Minibinder mutations against a bacterial cupin

The target is a bacterial cupin type-2 domain-containing protein.

Target sequence: MSDSPTKHDRSATTGPVGDDREVDVEIVRGRAPEGTPTQVRSDTFTGTVYGDPVLPATDGTTIGSVTFTPGARTYWHSHTAGQLLVVTAGLGWVCTKGSTPEVVRAGDLIWVPPGEEHWHGGTADTIMTHLAVSLGPTNWADEVAQHDYLSREDT

Starting binder: GDEERERLKIIAFVVALYLYRDTLDEEEVEALFEEFVKGRNYSPSEFVRDFIDFLRYYARAKYGV

Computed backbone of the complex, before any changes:
């Protein structure tokens, strides 16, 4: 047997043997409402982007999980009170206005300060999923043109 | 204000969930948030940076992670 499933090892519990109902896989439910369908994001995104809501807009705050297909990205935008991105899977890019795109990957936490115009998305060749905690109203600006999207030297 | 404090609290829960979901529960995160902000004012950027460091310190000290 080459590998025990990493899932089994991931849920390594130090508790007593004998909890038979959760022997192999332990599922701890996240905050997303059960049964909420994945949404296609189109109005302020380029390419194919999917969203899974976590917290609908409440006092100007939204929380959603966003998945970018390769080449897909947000338009340029800012949030009046800032935005926290938590990359949960894959490899992507984040770019602030006036800078070059920076690589982000699963496990990264990205804070975008209030009012900072930026975009984020997958790389040209990879999927990226992140949680987006958007604080305050969103100011959407222009689409990120392909040449700007590809302006950095990829590492 | 009250709105900014609530935003910081949301940040605190998201950060704690993603860094320590298997270690900290909701009541503990709330208590840590209240202790962290007690008697202090934070800009959002300062809070994000400093609260992450606080959580790492706390988790290491209490749970060894």
């Amino acid at each position: 047997m080459s590998d025990s499933p990493t899932k089994h090892d991931r849920s390594a519990t130090t508790g007593p043997v004998g909890d038979d109902r959760e022997v192999d896989v332990e599922i701890v439910r996240g905050r997303a409402p059960e049964g909420t369908p994945t949404q296609v994001r189109s109005d302020t995104f380029t390419g194919t982007v999917y969203g899974d809501p976590v917290l609908p807009a409440t006092d100007g705050t939204t929380i959603g999980s966003v998945t970018f297909t390769p080449g897909a990205r947000t338009y340029w935008h800012s949030h009046t009170a800032g935005q926290l991105l938590v990359v949960t899977a894959g490899l992507g890019w984040v770019c602030t206005k006036g800078s070059t795109p920076e690589v982000v990957r699963a496990g990264d936490l990205i804070w975008v300060p209030p009012g900072e115009e930026h975009w984020h998305g997958g790389t040209a060749d990879t999927i990226m999923t992140h949680l987006a905690v958007s604080l305050g109203p969103t100011n959407w600006a222009d689409e990120v043109a392909q040449h700007d999207y590809l302006s950095r030297e990829d590492t | 204000g009250d709105e900014e404090r609530e935003r910081l609290k949301i940040i605190a829960f998201v950060v704690a969930l993603y860094l320590y979901r298997d270690t900290l529960d909701e009541e503990e995160v709330e208590a840590l948030f209240e202790e962290f902000v007690k008697g202090r004012n934070y800009s959002p950027s300062e809070f994000v940076r400093d609260f992450i460091d606080f959580l790492r310190y706390y988790a290491r000290a209490k749970y060894g992670v």

All structures and binding changes here are computed predictions, not measurements.

Round 1. The binder takes three mutations: phenylalanine 13 to tryptophan, arginine 21 to leucine and serine 45 to tryptophan. In a word, the prediction is worse than for the starting design, which remains the reference. Ser45, on helix 3, hydrogen-bonds to target Trp111, while loop residue Arg21 grazes target Val28 and Phe13, on helix 1, has no lasting contact. The variant cannot be placed reliably. Trading a small hydroxyl for a bulky ring may crowd Trp111, but the three effects are inseparable.

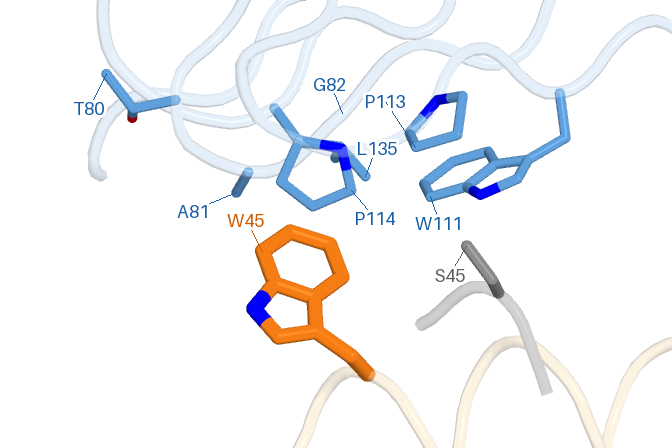
Serine 45 (gray) to tryptophan (orange), overlaid on the reference pose, with target residues including Ala81, Trp111 and Pro113 in blue. Here and below, any dashes link polar atoms that lie close in one sampled model; the description keeps to bonds found in a majority of the models.

Round 2. Here glutamate 3 to serine, arginine 7 to phenylalanine and leucine 17 to arginine are examined, all on binder helix 1. Predicted binding is diminished. In the reference, Arg7 lies against target Ala81 and Leu135, Leu17 brushes target Arg31, and Glu3 has no regular partner. The new binding geometry is uncertain, so repulsion between Arg17 and target Arg31 is only one possible cause.

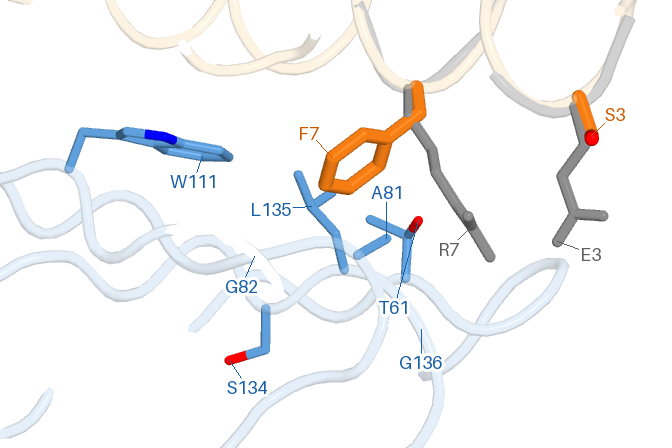
Arginine 7 to phenylalanine and glutamate 3 to serine, overlaid on the reference pose near target Thr61, Ala81 and Leu135.

Round 3. With phenylalanine 13 to tyrosine and valine 14 to isoleucine, the complex is predicted to be looser than with the reference. Binder Val14, on helix 1, rests on target strand residues Leu84 and Val133. No dependable pose emerges for the variant. Isoleucine's extra carbon may overfill a snug site, though the tyrosine could also be responsible.

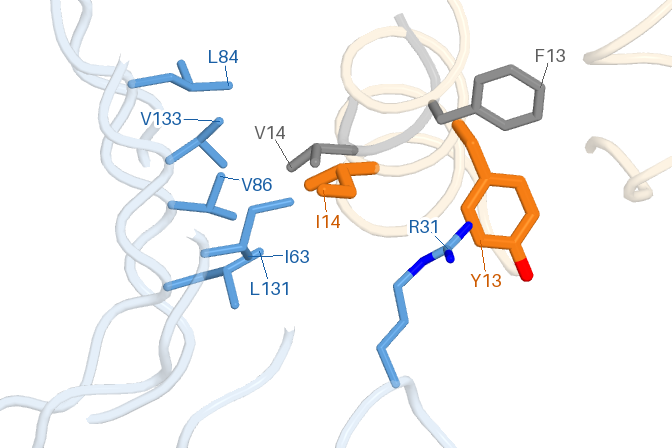
Valine 14 to isoleucine and phenylalanine 13 to tyrosine, with target Arg31, Leu84 and Val133.

Round 4. For tyrosine 18 to phenylalanine with serine 45 to threonine, the one-word prediction is better. On binder helix 1, Tyr18 contacts target Val86; Phe18 keeps that contact and adds target Gly107 and Leu109. Shedding the hydroxyl plausibly suits this nonpolar patch. Binder Thr45 retains the hydrogen bond to target Trp111 and now also nestles against it, presumably through its added methyl. Either mutation could carry the gain, and both enter the reference.

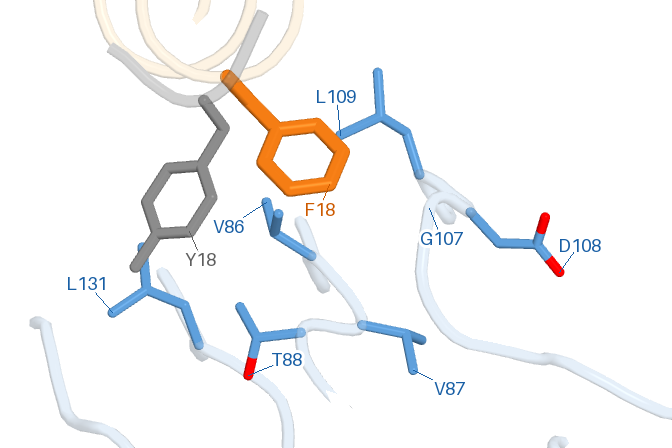
Tyrosine 18 to phenylalanine, with target Val86, Gly107 and Leu109.

Round 5. This round examines glutamate 3 to glutamine, arginine 7 to glutamine and isoleucine 11 to leucine, along binder helix 1. Modelled binding is enhanced. Gln3 hydrogen-bonds to the backbone of target Asp59, an acidic loop residue that a neutral amide may approach more easily than glutamate. Gln7 keeps target Leu135 but gives up Ala81. Leu11 holds isoleucine's contacts with target Trp111 and Leu135 and adds Leu84, perhaps because it branches farther from the backbone. All three carry forward, their separate contributions unknown.

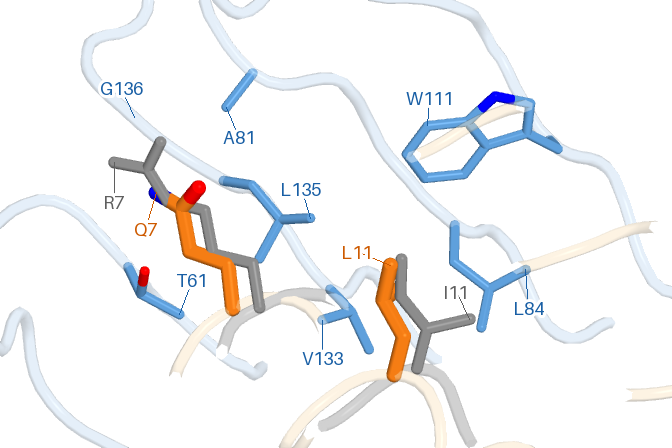
Arginine 7 to glutamine and isoleucine 11 to leucine, with target Leu84, Trp111 and Leu135.

Round 6. The binder bearing isoleucine 10 to glutamate, leucine 11 to serine and phenylalanine 18 to methionine is expected to form a far looser complex than the reference. Before mutation, Ile10 skims target Thr61, Ile63 and Val133, while Leu11 and Phe18 cover hydrophobic strand residues. The variant finds no convincing placement. Adding a charge while removing a leucine and an aromatic ring probably erodes the nonpolar face of helix 1.

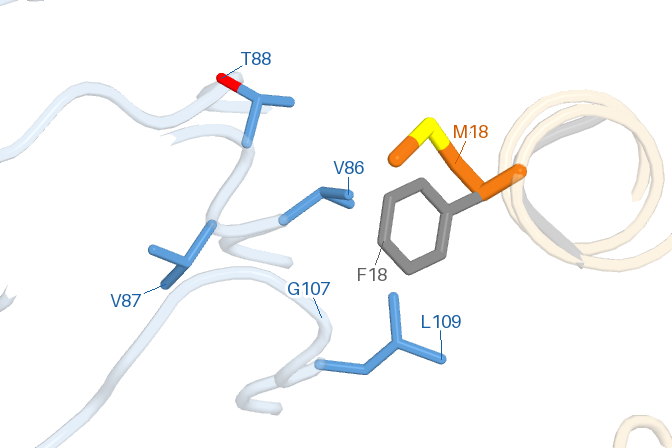
Phenylalanine 18 to methionine, overlaid on the reference pose near target Val86, Gly107 and Leu109.

Round 7. Summed up briefly, leucine 11 to arginine with phenylalanine 18 to valine is predicted to be far worse. Again the pose is unresolved. Binder Arg11 would bring a charge to target Leu84, Trp111 and Leu135, and Val18 is probably too short to span target Val86, Gly107 and Leu109 as the ring does. Neither is tested alone.

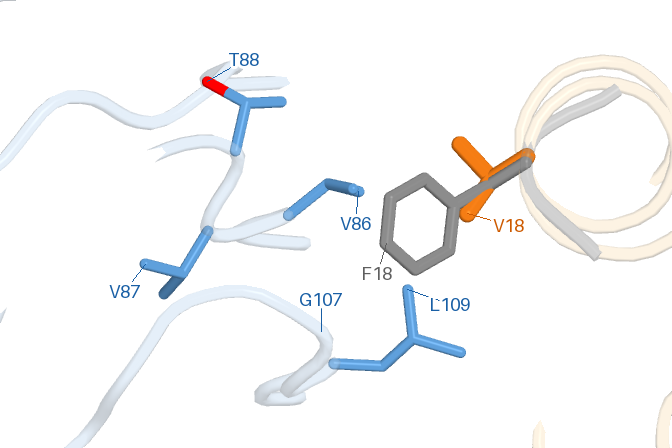
Phenylalanine 18 to valine, overlaid on the reference pose near target Val86, Gly107 and Leu109.

Round 8. Here the mutations are glutamate 6 to arginine and valine 15 to isoleucine, on binder helix 1. Computed binding is strengthened. Glu6 has no stable partner, whereas Arg6 forms a salt bridge with target Asp59. Val15 only just reaches target Leu84, and the longer Ile15 settles against it. Charge pairing and fuller packing may both help, and the pair joins the reference.

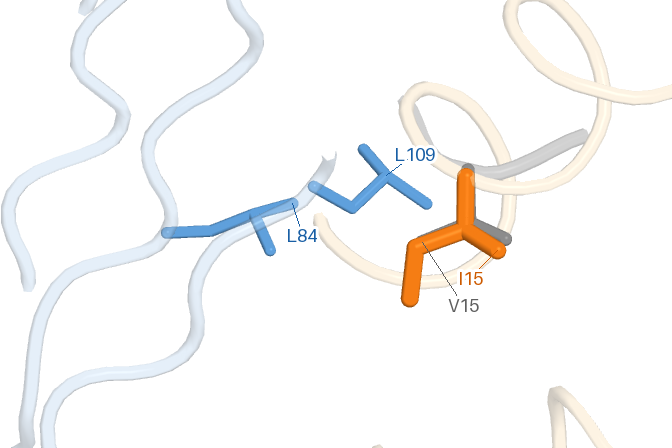
Valine 15 to isoleucine, with target Leu84 and Leu109.

Round 9. With threonine 45 to glutamate and isoleucine 52 to asparagine, both on binder helix 3, the modelled complex is far looser than the reference. Glu45 still leans on target Trp111 but loses the hydrogen bond. Asn52, like Ile52, hardly meets target Leu109. Other contacts shift: binder Phe18 trades target Gly107 and Leu109 for Thr88 and Leu131, binder Leu11 loses target Leu135, and binder Val48 gains target Leu84. The threonine's hydrogen bond may help hold the whole binder in register, although Asn52 could share the blame.

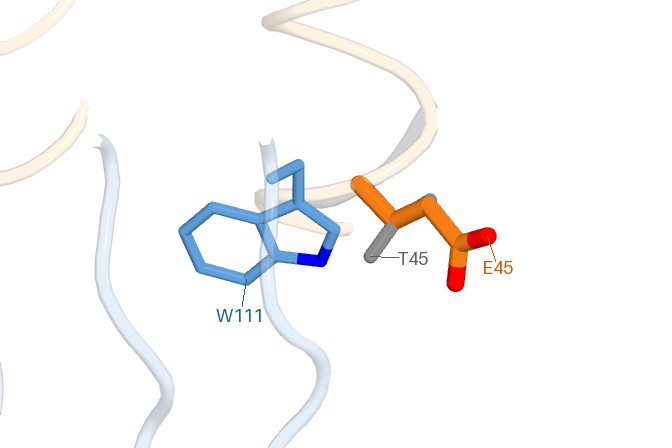
Threonine 45 to glutamate beside target Trp111, with the reference binder overlaid on the new pose.

Round 10. Isoleucine 10 to glutamate, now alone, gets a one-word prediction: worse. Binder Ile10 sits against target Thr61 in the current reference. Glu10 keeps that contact, adds target Leu55 and Ile63, and forms a salt bridge with target Arg31. These added contacts do not explain the loss. One inference is that stripping water from a carboxylate beside nonpolar residues costs more than the salt bridge repays.

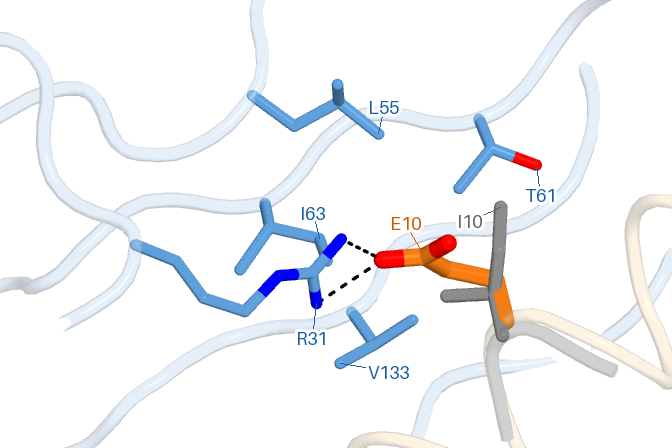
Isoleucine 10 to glutamate, with target Arg31, Leu55, Thr61 and Ile63.

Round 11. Under examination are valine 14 to lysine and isoleucine 52 to phenylalanine. Predicted binding is greatly diminished, and no trustworthy pose results. Binder Lys14 would push a long, charged chain into valine's place on target Leu84 and Val133. That seems the likelier problem, since binder Ile52 only grazes target Leu109, but a clash from Phe52 is not excluded.

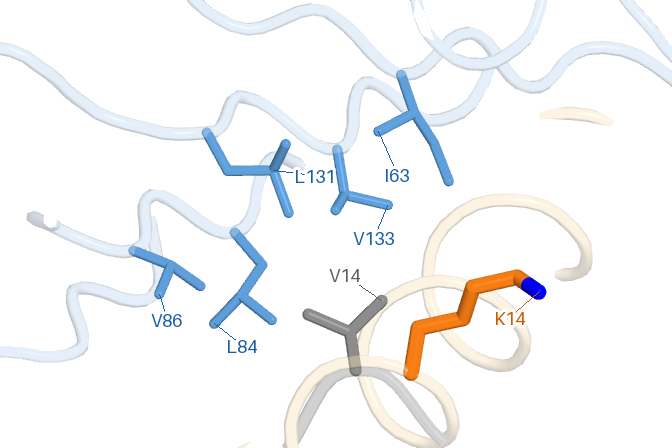
Valine 14 to lysine, overlaid on the reference pose near target Leu84, Leu131 and Val133.

Round 12. The complex carrying binder mutations glutamine 3 to arginine and threonine 45 to phenylalanine is predicted to be much looser than the reference. Gln3 and Thr45 each combine a hydrogen bond with packing, at target Asp59 and Trp111 respectively. The variant's contacts cannot be assigned. Phenylalanine lacks threonine's hydroxyl and may be too bulky here, while the effect of Arg3 remains unknown.

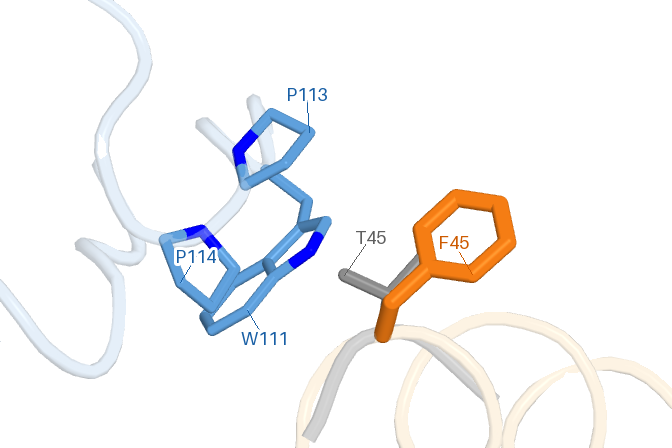
Threonine 45 to phenylalanine, overlaid on the reference pose near target Trp111, Pro113 and Pro114.

Round 13. If one word has to describe valine 14 to methionine, the computed answer is worse. Binder Met14 keeps target Val133 but loses Leu84, and neighbouring binder Ile15 loses Leu84 too. Hydrophobicity alone is apparently not enough: the longer side chain may prop this stretch of helix away from the strands.

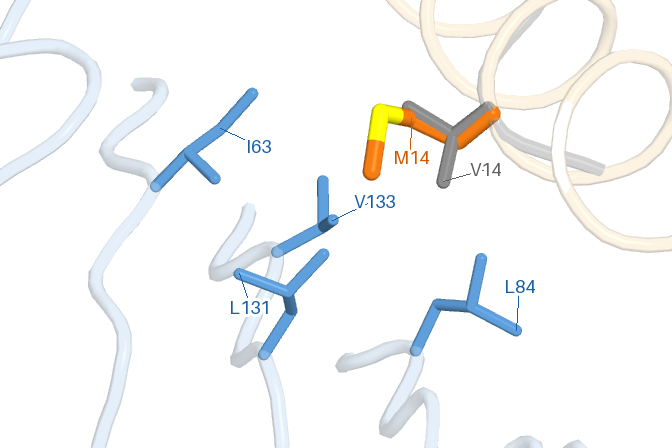
Valine 14 to methionine near target Leu84 and Val133, with the reference binder overlaid on the new pose.

Round 14. Here proline 44 to asparagine is examined, on binder helix 3. Predicted binding is enhanced. Pro44 rests against target Trp111; Asn44 preserves that contact and adds a hydrogen bond to the backbone of target Ala81. Proline has no polar side-chain group to offer, so the new bond is a reasonable explanation. This variant becomes the reference.

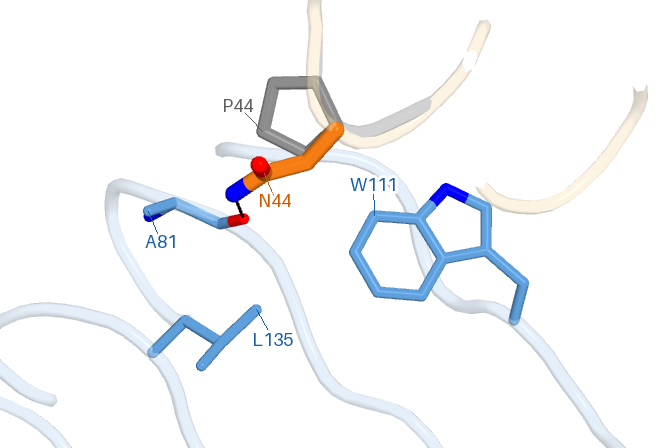
Proline 44 to asparagine, with target Ala81, Trp111 and Leu135.

Round 15. With isoleucine 10 to threonine, asparagine 44 to leucine and alanine 61 to glutamate in the binder, the complex is expected to be looser than the reference. Thr10 gives up isoleucine's packing against target Thr61 and only brushes it, Ile63 and Val133. Leu44 touches target Ala81 and Trp111 but cannot make asparagine's hydrogen bond. Binder position 61, on helix 3, has no persistent contact in either form, so the first two mutations are the likelier causes.

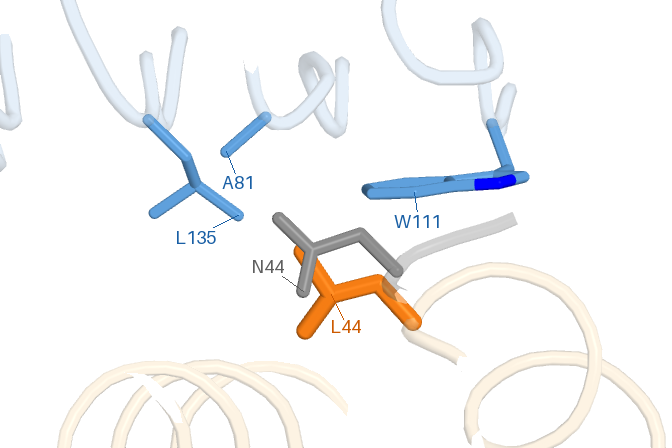
Asparagine 44 to leucine, with target Ala81, Trp111 and Leu135.

Round 16. For glutamine 7 to leucine, asparagine 44 to valine and threonine 45 to tyrosine, the prediction in short is far worse. The variant has no well-defined pose. It replaces the binder side chains that hydrogen-bond to target Ala81 and Trp111, which may unseat helix 3. Whether binder Leu7 could keep glutamine's contact with target Leu135 stays open.

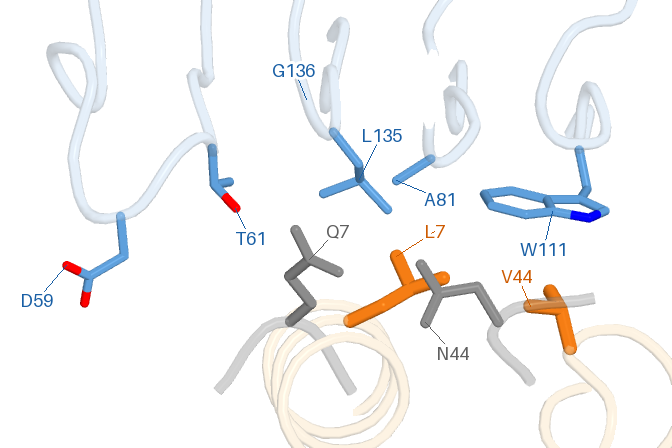
Glutamine 7 to leucine and asparagine 44 to valine, overlaid on the reference pose near target Ala81, Trp111 and Leu135.

Round 17. This round examines glycine 1 to serine, in a binder loop, and tyrosine 57 to alanine, on helix 3. Modelled binding is essentially unaffected. Neither position consistently touches the target before or after, which probably explains the indifference. The reference stays as it is.

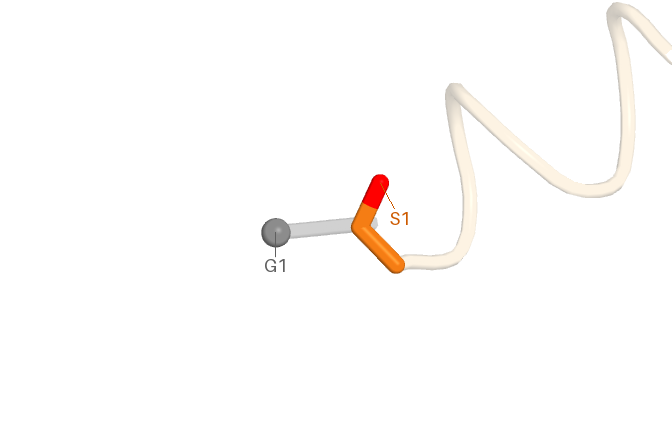
Glycine 1 to serine, with no target residue near enough to draw.

The best design is the reference from round 14, which also carries the mutations of rounds 4, 5 and 8. It is predicted to bind far better than the start, with a confidently modelled interface.

Final binder: GDQERRQLKILAFVIALFLYRDTLDEEEVEALFEEFVKGRNYSNTEFVRDFIDFLRYYARAKYGV

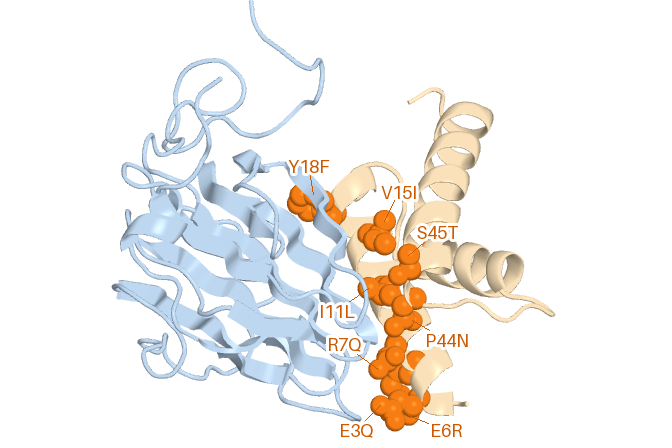
The final complex, with the target pale blue, the binder pale orange and side chains that differ from the start as orange spheres.

The predictions favor a closely fitted hydrophobic face on binder helix 1. Ile10 meets target Thr61, while Leu11, Val14 and Ile15 converge on target Leu84. Phe18 spans target Val86, Gly107 and Leu109, with binder Leu19 also on Leu109. Toward the helix's beginning, polar residues suit the edge of the site: Gln3 and Arg6 engage target Asp59, and Gln7 lies along target Leu135. On helix 3, the predictions favor compact hydrogen-bonding side chains, Asn44 for the target's Ala81 backbone and Thr45 for its Trp111, with binder Val48 packing on the same tryptophan.

They disfavor glutamate at binder position 10, even with a salt bridge, and methionine in place of the small Val14. From combined mutations only, they also argue against other enlargements at 14, polar or charged residues at 11, loss of the ring at 18, leucine or valine at 44, and aromatic or acidic residues at 45.